# Recognizing a cupin surface with a minibinder

A surface that mixes hydrocarbon, polar and charged groups poses a problem of exchange. Covering the hydrocarbon releases water favorably, but each polar group buried alongside it needs a new partner. This was the problem facing a 74-residue minibinder directed at a putative enzyme of the cupin superfamily from an unclassified Shinella. All structures and outcomes here were predicted by computation, and none was tested by experiment.

The target sequence, possibly one domain of the protein, was: MSKSSFHRLHQHGDIVKGMQDIGLSFPDLVLEGNPQEKAHIFYDRPLSQATIGIWESESGTLRFDPYPFDELCIIVEGEVSLVDESGQQDAFKAGDLFIIEKQFRGLWVMPRRLRKFFVELKTA

The starting binder was: DIFEDAENLDDIKDVLRRYGFEQVAELYADDDGVTISFFRNKNTRAAVKAYAEGVYTVRIYFPGGYVIYIVLER

Here is the predicted structure of the unmutated complex.
């Protein structure tokens, strides 16, 4: 087993394999578009507190009720708008970082292809 | 423990299916030896991770935000 103790992360996934097509993680939550997903996991160990990867989606809108986990998002391409149940909203574009918490209820709006690094926190 | 007799990923999936879940997506990280399988039962979601070391995790996300986390070692 030749796993390294340090990892370079690449915004297009594995340097040889790229990203895997994964379809729709939440097909019943799609309100608009056909936001087909791709991803690559850089780091996920049974005892670690996080999953770290790169994720890409075509344009679309989802409604979360609620979002399933705490996640740090690091936007590298495109933009996403979050709109909560009260109508409060913000938008994040390439170069922006944000945390979305589990229990978020509202819209996840991608007007165009979105690519982000993510750190998904493993909750008990 | 509803996973008491499950020995592998396929067994865990069969248990989830018996409880009304259906698989909606799957992601492989071959170099890391992890498979992540996503399941849905109405508004309840589950994620099953299978690690190369014979470790499995099941997370069940309920509509109210409650999460059940189960670790299986086989």
């Amino acid at each position: 087993m030749s796993k390294s103790s340090f990892h370079r992360l690449h915004q297009h996934g594995d340097i040889v394999k790229g990203m895997q097509d994964i379809g729709l993680s939440f097909p019943d939550l799609v309100l608009e578009g056909n936001p087909q997903e791709k991803a690559h996991i850089f780091y996920d160990r049974p005892l670690s507190q996080a999953t770290i990867g790169i994720w890409e989606s075509e344009s679309g809108t989802l409604r979360f009720d609620p979002y399933p986990f705490d996640e740090l998002c690091i936007i590298v391409e495109g933009e996403v708008s979050l709109v909560d149940e009260s109508g409060q909203q913000d938008a994040f574009k390439a170069g922006d970082l944000f945390i979305i918490e589990k229990q978020f209820r509202g819209l996840w709006v991608m007007p165009r292809r979105l690519r982000k690094f993510f750190v998904e926190l493993k909750t008990a | 423990d509803i996973f008491e007799d499950a020995e592998n990923l396929d067994d865990i999936k069969d248990v989830l299916r018996r409880y009304g879940f259906e698989q909606v997506a799957e992601l492989y990280a071959d170099d890391d030896g992890v498979t992540i399988s996503f399941f849905r039962n109405k508004n309840t979601r589950a994620a099953v991770k299978a690690y190369a070391e014979g470790v499995y995790t099941v997370r069940i996300y309920f509509p109210g935000g409650y999460v059940i986390y189960i670790v299986l070692e086989r």

Every mutation was made in the binder, on the running best. Initially this was the starting design, which could not be placed reliably on the target.

## 1. L27Y/V34Y

When L27Y/V34Y was introduced, predicted binding declined. Aliphatic side chains in the binder's first and second strands became larger phenolic ones. The binder's placement was uncertain both before and after, so no contact explained the decline, and the pair was dropped.

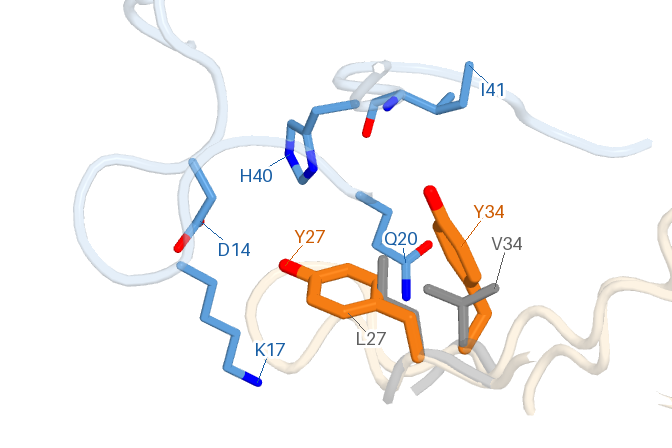
L27Y/V34Y near target Q20, H40 and I41, with the old binder laid onto the new pose, old side chains gray, new ones orange and target residues blue. Throughout, dashed lines are the polar contacts of just the one model drawn; the description keeps to bonds found in a majority of the models.

## 2. A25L/R40K

With A25L/R40K, the modeled complex seemed more loosely bound. The first strand gained hydrocarbon bulk, while the second exchanged one positive group for another. No dependable interface emerged to show which mattered, and the starting design remained the running best.

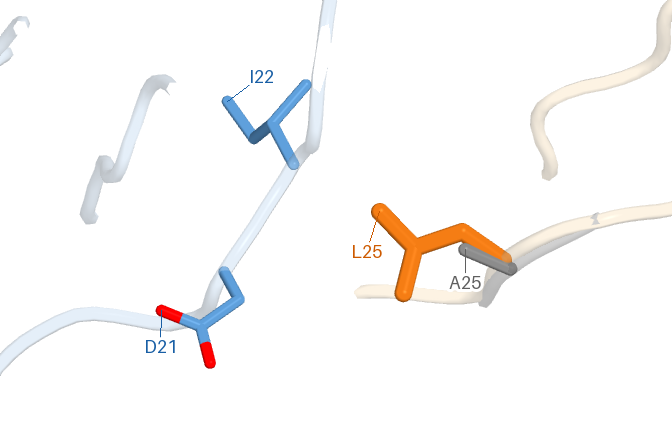
A25L near target D21 and I22, with the old binder laid onto the new pose.

## 3. I36R/G64A

Modeled next was I36R/G64A, which appeared to impair binding. It put a charge at a hydrophobic position in the second strand and restricted a flexible loop residue. Either might have been costly, but the binding geometry stayed unresolved. Neither was kept.

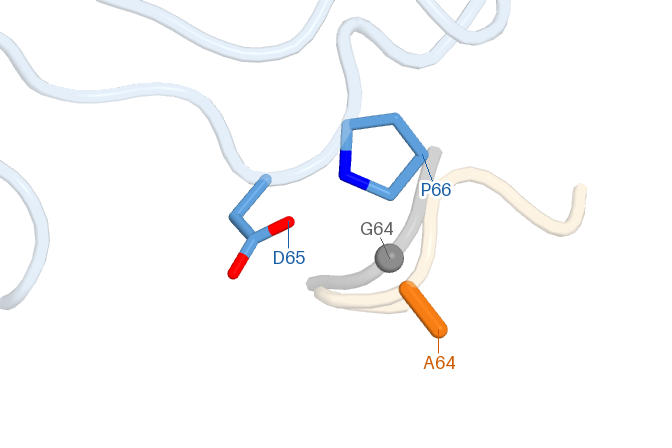
G64A near target D65 and P66, with the old binder laid onto the new pose.

## 4. R45F/R59T

When R45F/R59T was introduced, computed binding weakened. The third and fourth strands each lost a long, positive side chain. Without a trustworthy arrangement of the two proteins, the result could not be traced to an interaction, and both arginines stayed.

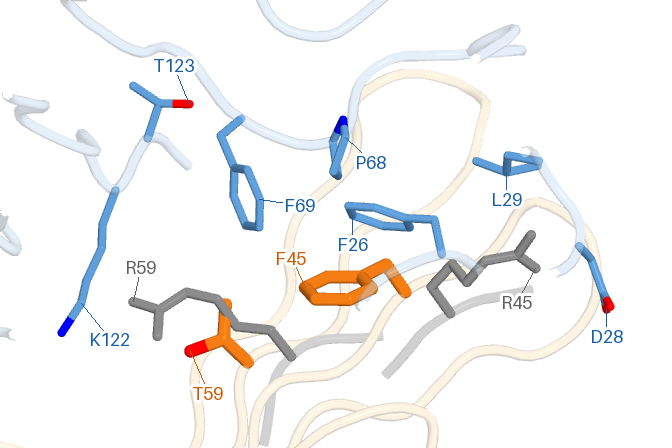
R45F/R59T with target F26, D28, P68, K122 and T123.

## 5. V24L/D32E/V34Y

With V24L/D32E/V34Y, the predicted complex seemed looser. All the substitutions enlarged side chains, and none settled the binder's placement. V34Y had now appeared in two unfavorable variants, though never alone, so its role remained uncertain. The set was discarded.

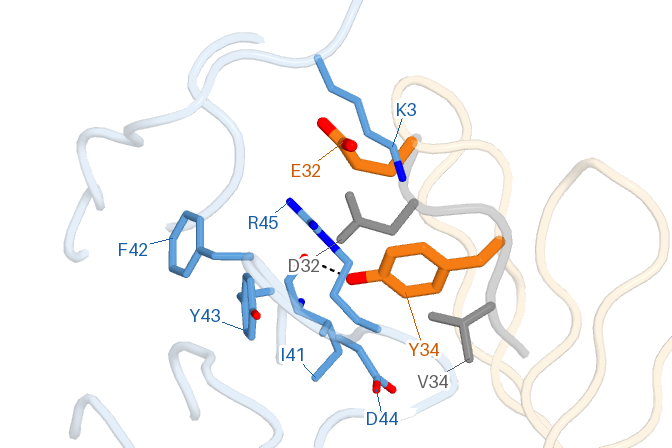
D32E/V34Y with target I41, Y43, D44 and R45.

## 6. A47V

The single mutation A47V appeared to enhance binding in the model and became the running best. The binder now adopted a defined position, yet its V47, in the third strand, made no persistent contact with the target. The benefit was therefore probably indirect. Valine favors β-structure more than alanine does and may have steadied the sheet that presents other side chains.

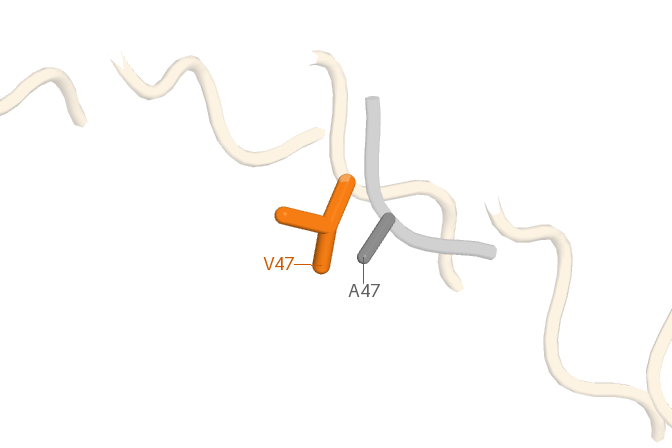
A47V, with no target residue close enough to be drawn.

## 7. E26Q/Y51W

When E26Q/Y51W was introduced, predicted binding fell sharply and the defined placement vanished. Binder E26 had only grazed target Q20. Binder Y51, in the third strand, had hydrogen-bonded to target D44 and K122 while lying against target D44, R45 and P46. Tryptophan is bulkier and lacks a hydroxyl that can both donate and accept hydrogen bonds, which made Y51W the likelier cause. The pair was rejected.

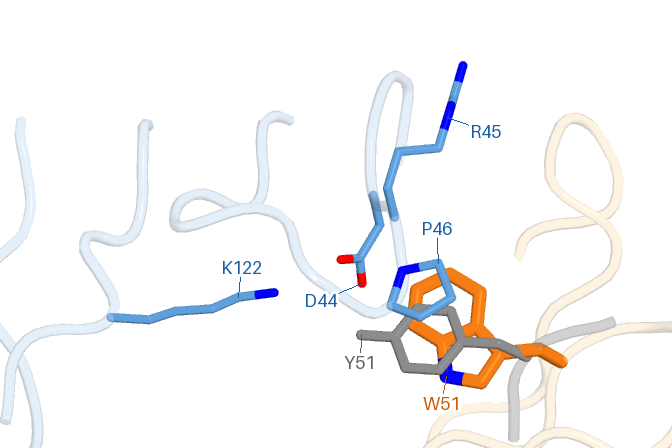
Y51W with target D44, R45, P46 and K122.

## 8. N43K

With N43K, the modeled complex seemed about as tightly bound. This binder loop position only brushed target D28 as either residue, and the added positive charge formed no salt bridge, perhaps because it remained mostly in water. Small contacts shifted elsewhere without net benefit, and N43 was retained.

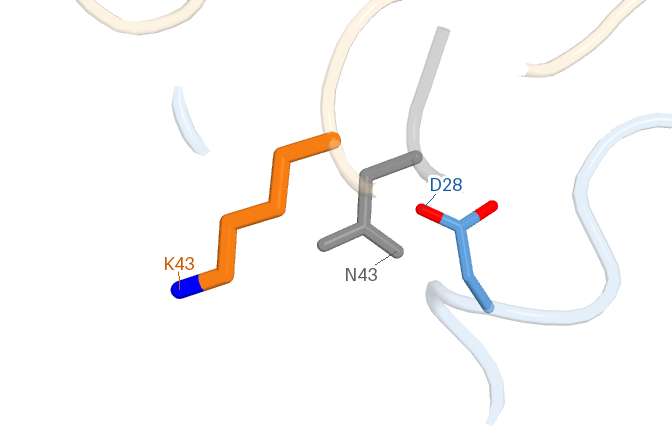
N43K with target D28.

## 9. R45K/R59G

The pair R45K/R59G appeared to impair modeled binding, and the placement became uncertain again. Binder R45 had rested against target F26 and formed a salt bridge with target D28, while binder R59 had hydrogen-bonded to the backbone of target T123. Lysine keeps the charge but lacks arginine's flat guanidinium group, and glycine has no side chain. Either loss could have mattered, and the pair was dropped.

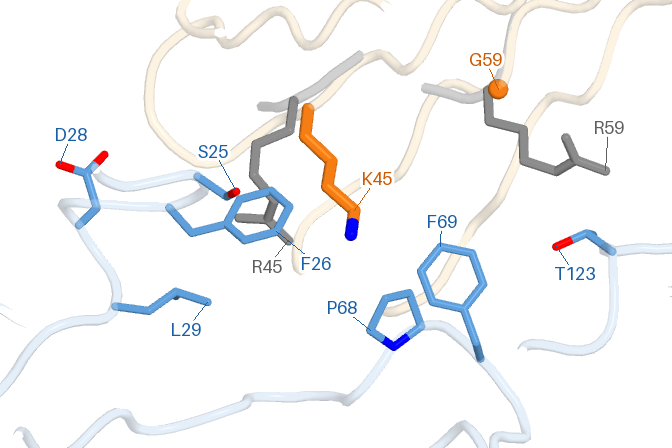
R45K/R59G with target F26, D28, P68 and T123.

## 10. Y28F/I36M

When Y28F/I36M was introduced, predicted binding held steady. Binder residue 28 still hydrogen-bonded to target Q20 through its backbone, an interaction that needs no side-chain hydroxyl. Binder M36 met target I41 as isoleucine had. These conservative exchanges seemed tolerated, but were not adopted.

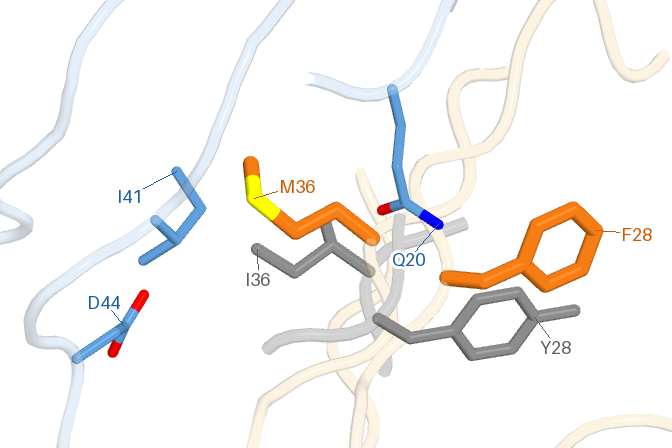
Y28F/I36M with target Q20, I41 and D44.

## 11. E26Q/N43Q

With E26Q/N43Q, the computed complex seemed about as stable. Binder Q26 lightly touched target Q20 and I22, and binder Q43 stayed marginal to target D28. The running best was unchanged, but this tolerance of E26Q strengthened the inference that Y51W had caused the large decline in variant 7.

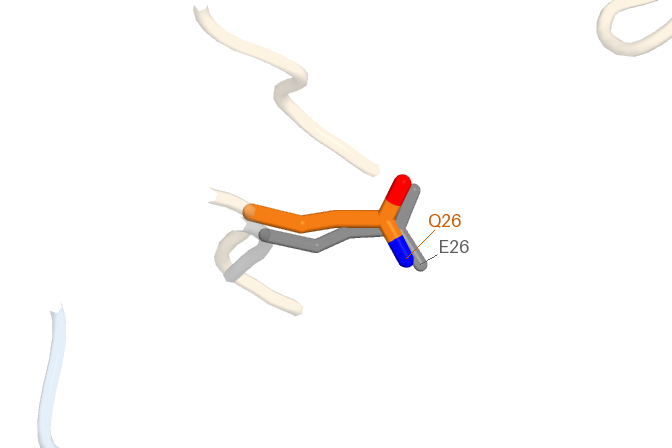
E26Q, with no target residue close enough to be drawn.

## 12. A25N/G33L

Modeling A25N/G33L suggested enhanced binding, and both mutations were carried forward. In the first strand, binder N25 kept alanine's contact with target I22 and added hydrogen bonds to that residue's backbone and to target S25. The leucine tried earlier had no amide to offer. In the second strand, binder L33 reached target D44, where glycine had made no lasting contact. These additions apparently outweighed binder D32's lost contacts with target Y43 and D44, though their separate shares were unknown.

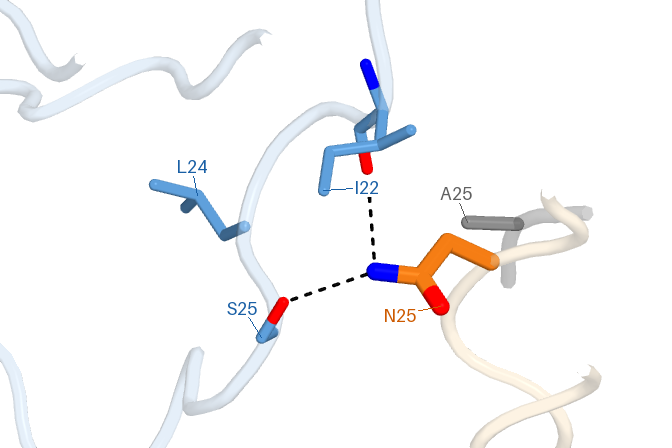
A25N with target I22, L24 and S25.

## 13. A29G/V55I

When A29G/V55I was introduced, predicted binding improved greatly, giving a new running best. Binder I55, in the fourth strand, met target P46 as valine had, with more hydrocarbon available to cover the ring. Binder G29, in the first strand, only skimmed target H40 and I41.

The clearest change was next door. Binder D30 gained a hydrogen bond to target H40, a backbone-to-backbone hydrogen bond with target I41 and contact with target F42. Removing a methyl group may have let the strand approach or bend more easily, but neither mutation was tried alone.

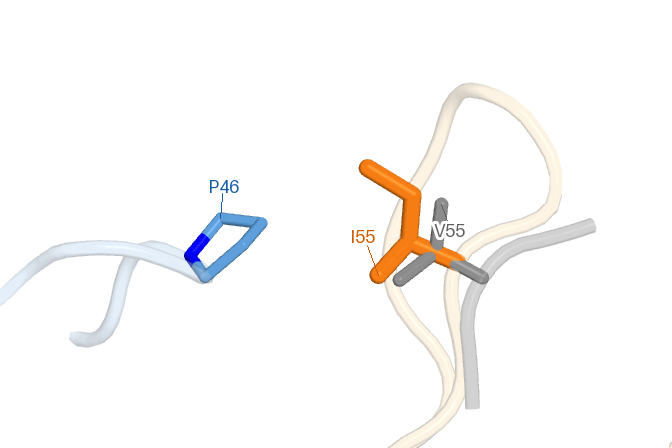
V55I with target P46.

## 14. Y28A/Y69F

With Y28A/Y69F, the modeled complex seemed more loosely bound. Binder A28 preserved the backbone hydrogen bond to target Q20, but binder F69, in the fifth strand, lost tyrosine's contact with target A124. Binder R59 also lost its hydrogen bond to target T123 and lay near the like charge of target K122. A shift along the target's C-terminus was a plausible cause, although the lost ring at binder position 28 could have contributed. Both tyrosines stayed.

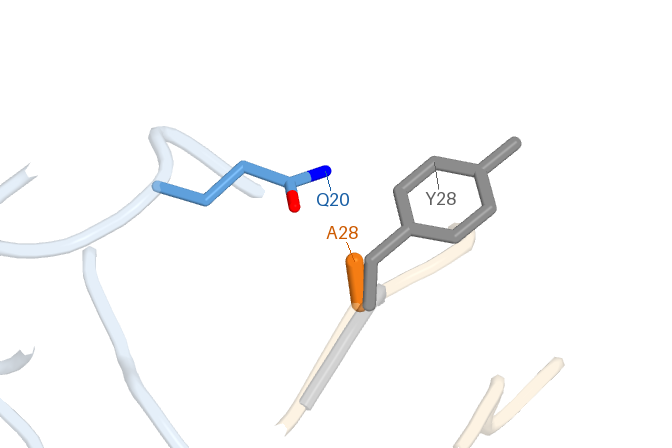
Y28A with target Q20.

## 15. L27Q/N43S/V67I

The combination L27Q/N43S/V67I appeared to impair computed binding severely and was rejected. Binder L27 had nestled among target Q20, I22, A39 and I41, whereas glutamine reached only I22 and I41. A polar amide probably suited this largely hydrophobic patch poorly. However, binder I67 also lost valine's contact with target T123, binder S43 lost touch with the target, and binder R59 gave up its hydrogen bond, so the cost could not be assigned to one mutation.

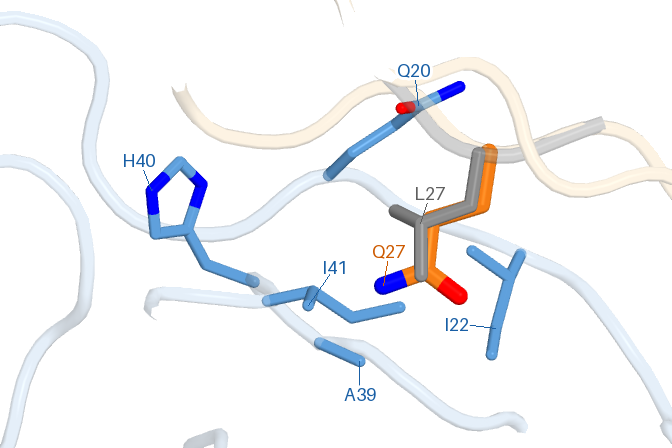
L27Q with target Q20, I22, A39, H40 and I41.

## 16. N43H/Y69L

When N43H/Y69L was introduced, predicted binding declined steeply. Binder L69 still met target A124, and binder H43 lost only glancing contacts with target L29 and D65, so local changes explained little. Farther away, the binder's first strand lost interactions with target Q20, I22 and A39. A new salt bridge between binder D32 and target R45 apparently did not compensate, and the running best stood.

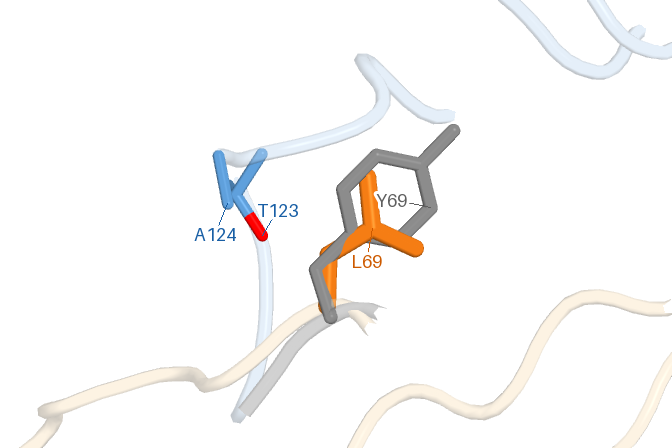
Y69L with target T123 and A124.

## 17. N43Y/I55A

With N43Y/I55A, the predicted complex seemed less tightly bound, and the pair was discarded. Binder Y43 found no stable partner, and binder A55 no longer reached target P46. Since valine and isoleucine had both reached that ring, alanine was probably too short. Contacts from the binder's first strand to target S25 and P27 also disappeared, and a contribution from N43Y could not be excluded.

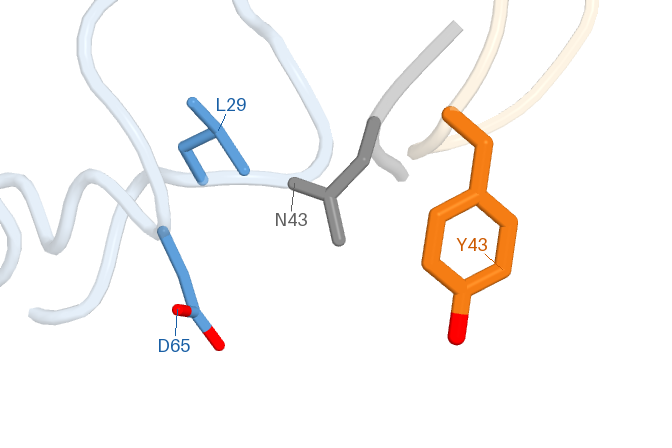
N43Y with target L29 and D65.

## 18. V24L/S37M/F39L

Modeled here was V24L/S37M/F39L, which appeared to enhance binding and was kept. Binder L24 retained contact with target P27 but gave up target S25, which binder M37 now reached as serine had not. Binder L39 met both P27 and D28 of the target, where phenylalanine had met only P27.

Flexible aliphatic side chains may have fitted this stretch better, even though binder N25 lost its hydrogen bond to target S25. V24L had also belonged to the unfavorable variant 5, so the credit rested with this combination in this background.

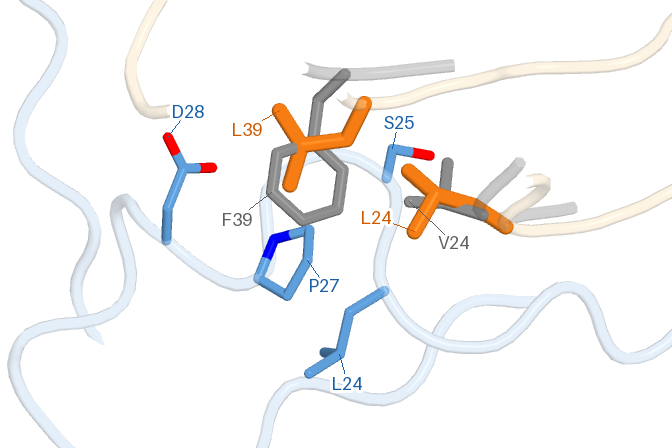
V24L/F39L with target L24, S25, P27 and D28.

## What the target wants from a binder

The last variant was the best overall. It carried V24L/A25N/A29G/G33L/S37M/F39L/A47V/V55I, had a confidently modeled interface and was predicted to bind far better than the start.

Its sequence was: DIFEDAENLDDIKDVLRRYGFEQLNELYGDDDLVTIMFLRNKNTRAVVKAYAEGIYTVRIYFPGGYVIYIVLER

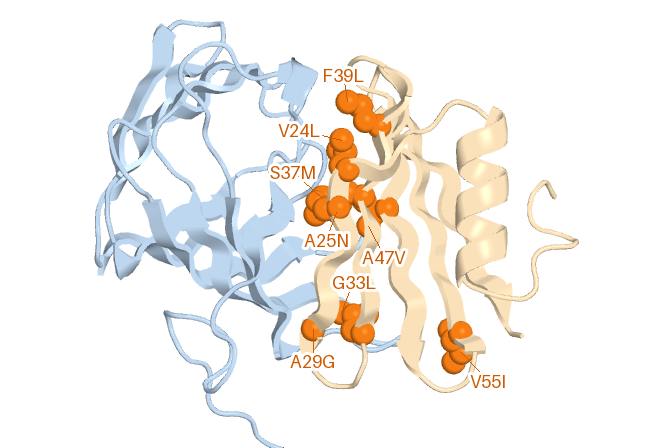
The final complex, with the target pale blue, the binder pale orange and side chains that differ from the start as orange spheres.

The predictions favored a binder sheet combining hydrophobic contact with well-placed hydrogen bonds. Aliphatic side chains suited binder position 27 against target I22, A39 and I41, position 33 against target I41 and D44, position 55 against target P46, and positions 24, 37 and 39 along target S25 to D28. The backbone of binder residues 26 and 28 bonded to target Q20, and that of residue 30 to target I41. Glycine at binder position 29 accompanied the latter bond, while valine at 47 seemed to help indirectly.

The favored polar side chains had specific partners. Binder N25 bonded to the backbone of target I22, and binder Y51 to target D44 and K122. Binder D31, R45 and K49 formed salt bridges with target R45, D28 and D44, respectively. Binder R59, V67 and Y69 held the target's C-terminus.

The models argued against tryptophan at binder position 51, a polar residue at 27, a very short one at 55, and replacing R45 and R59 together or altering Y69, although all this evidence came from combined mutations. Adding charge at the peripheral position 43 brought no predicted gain.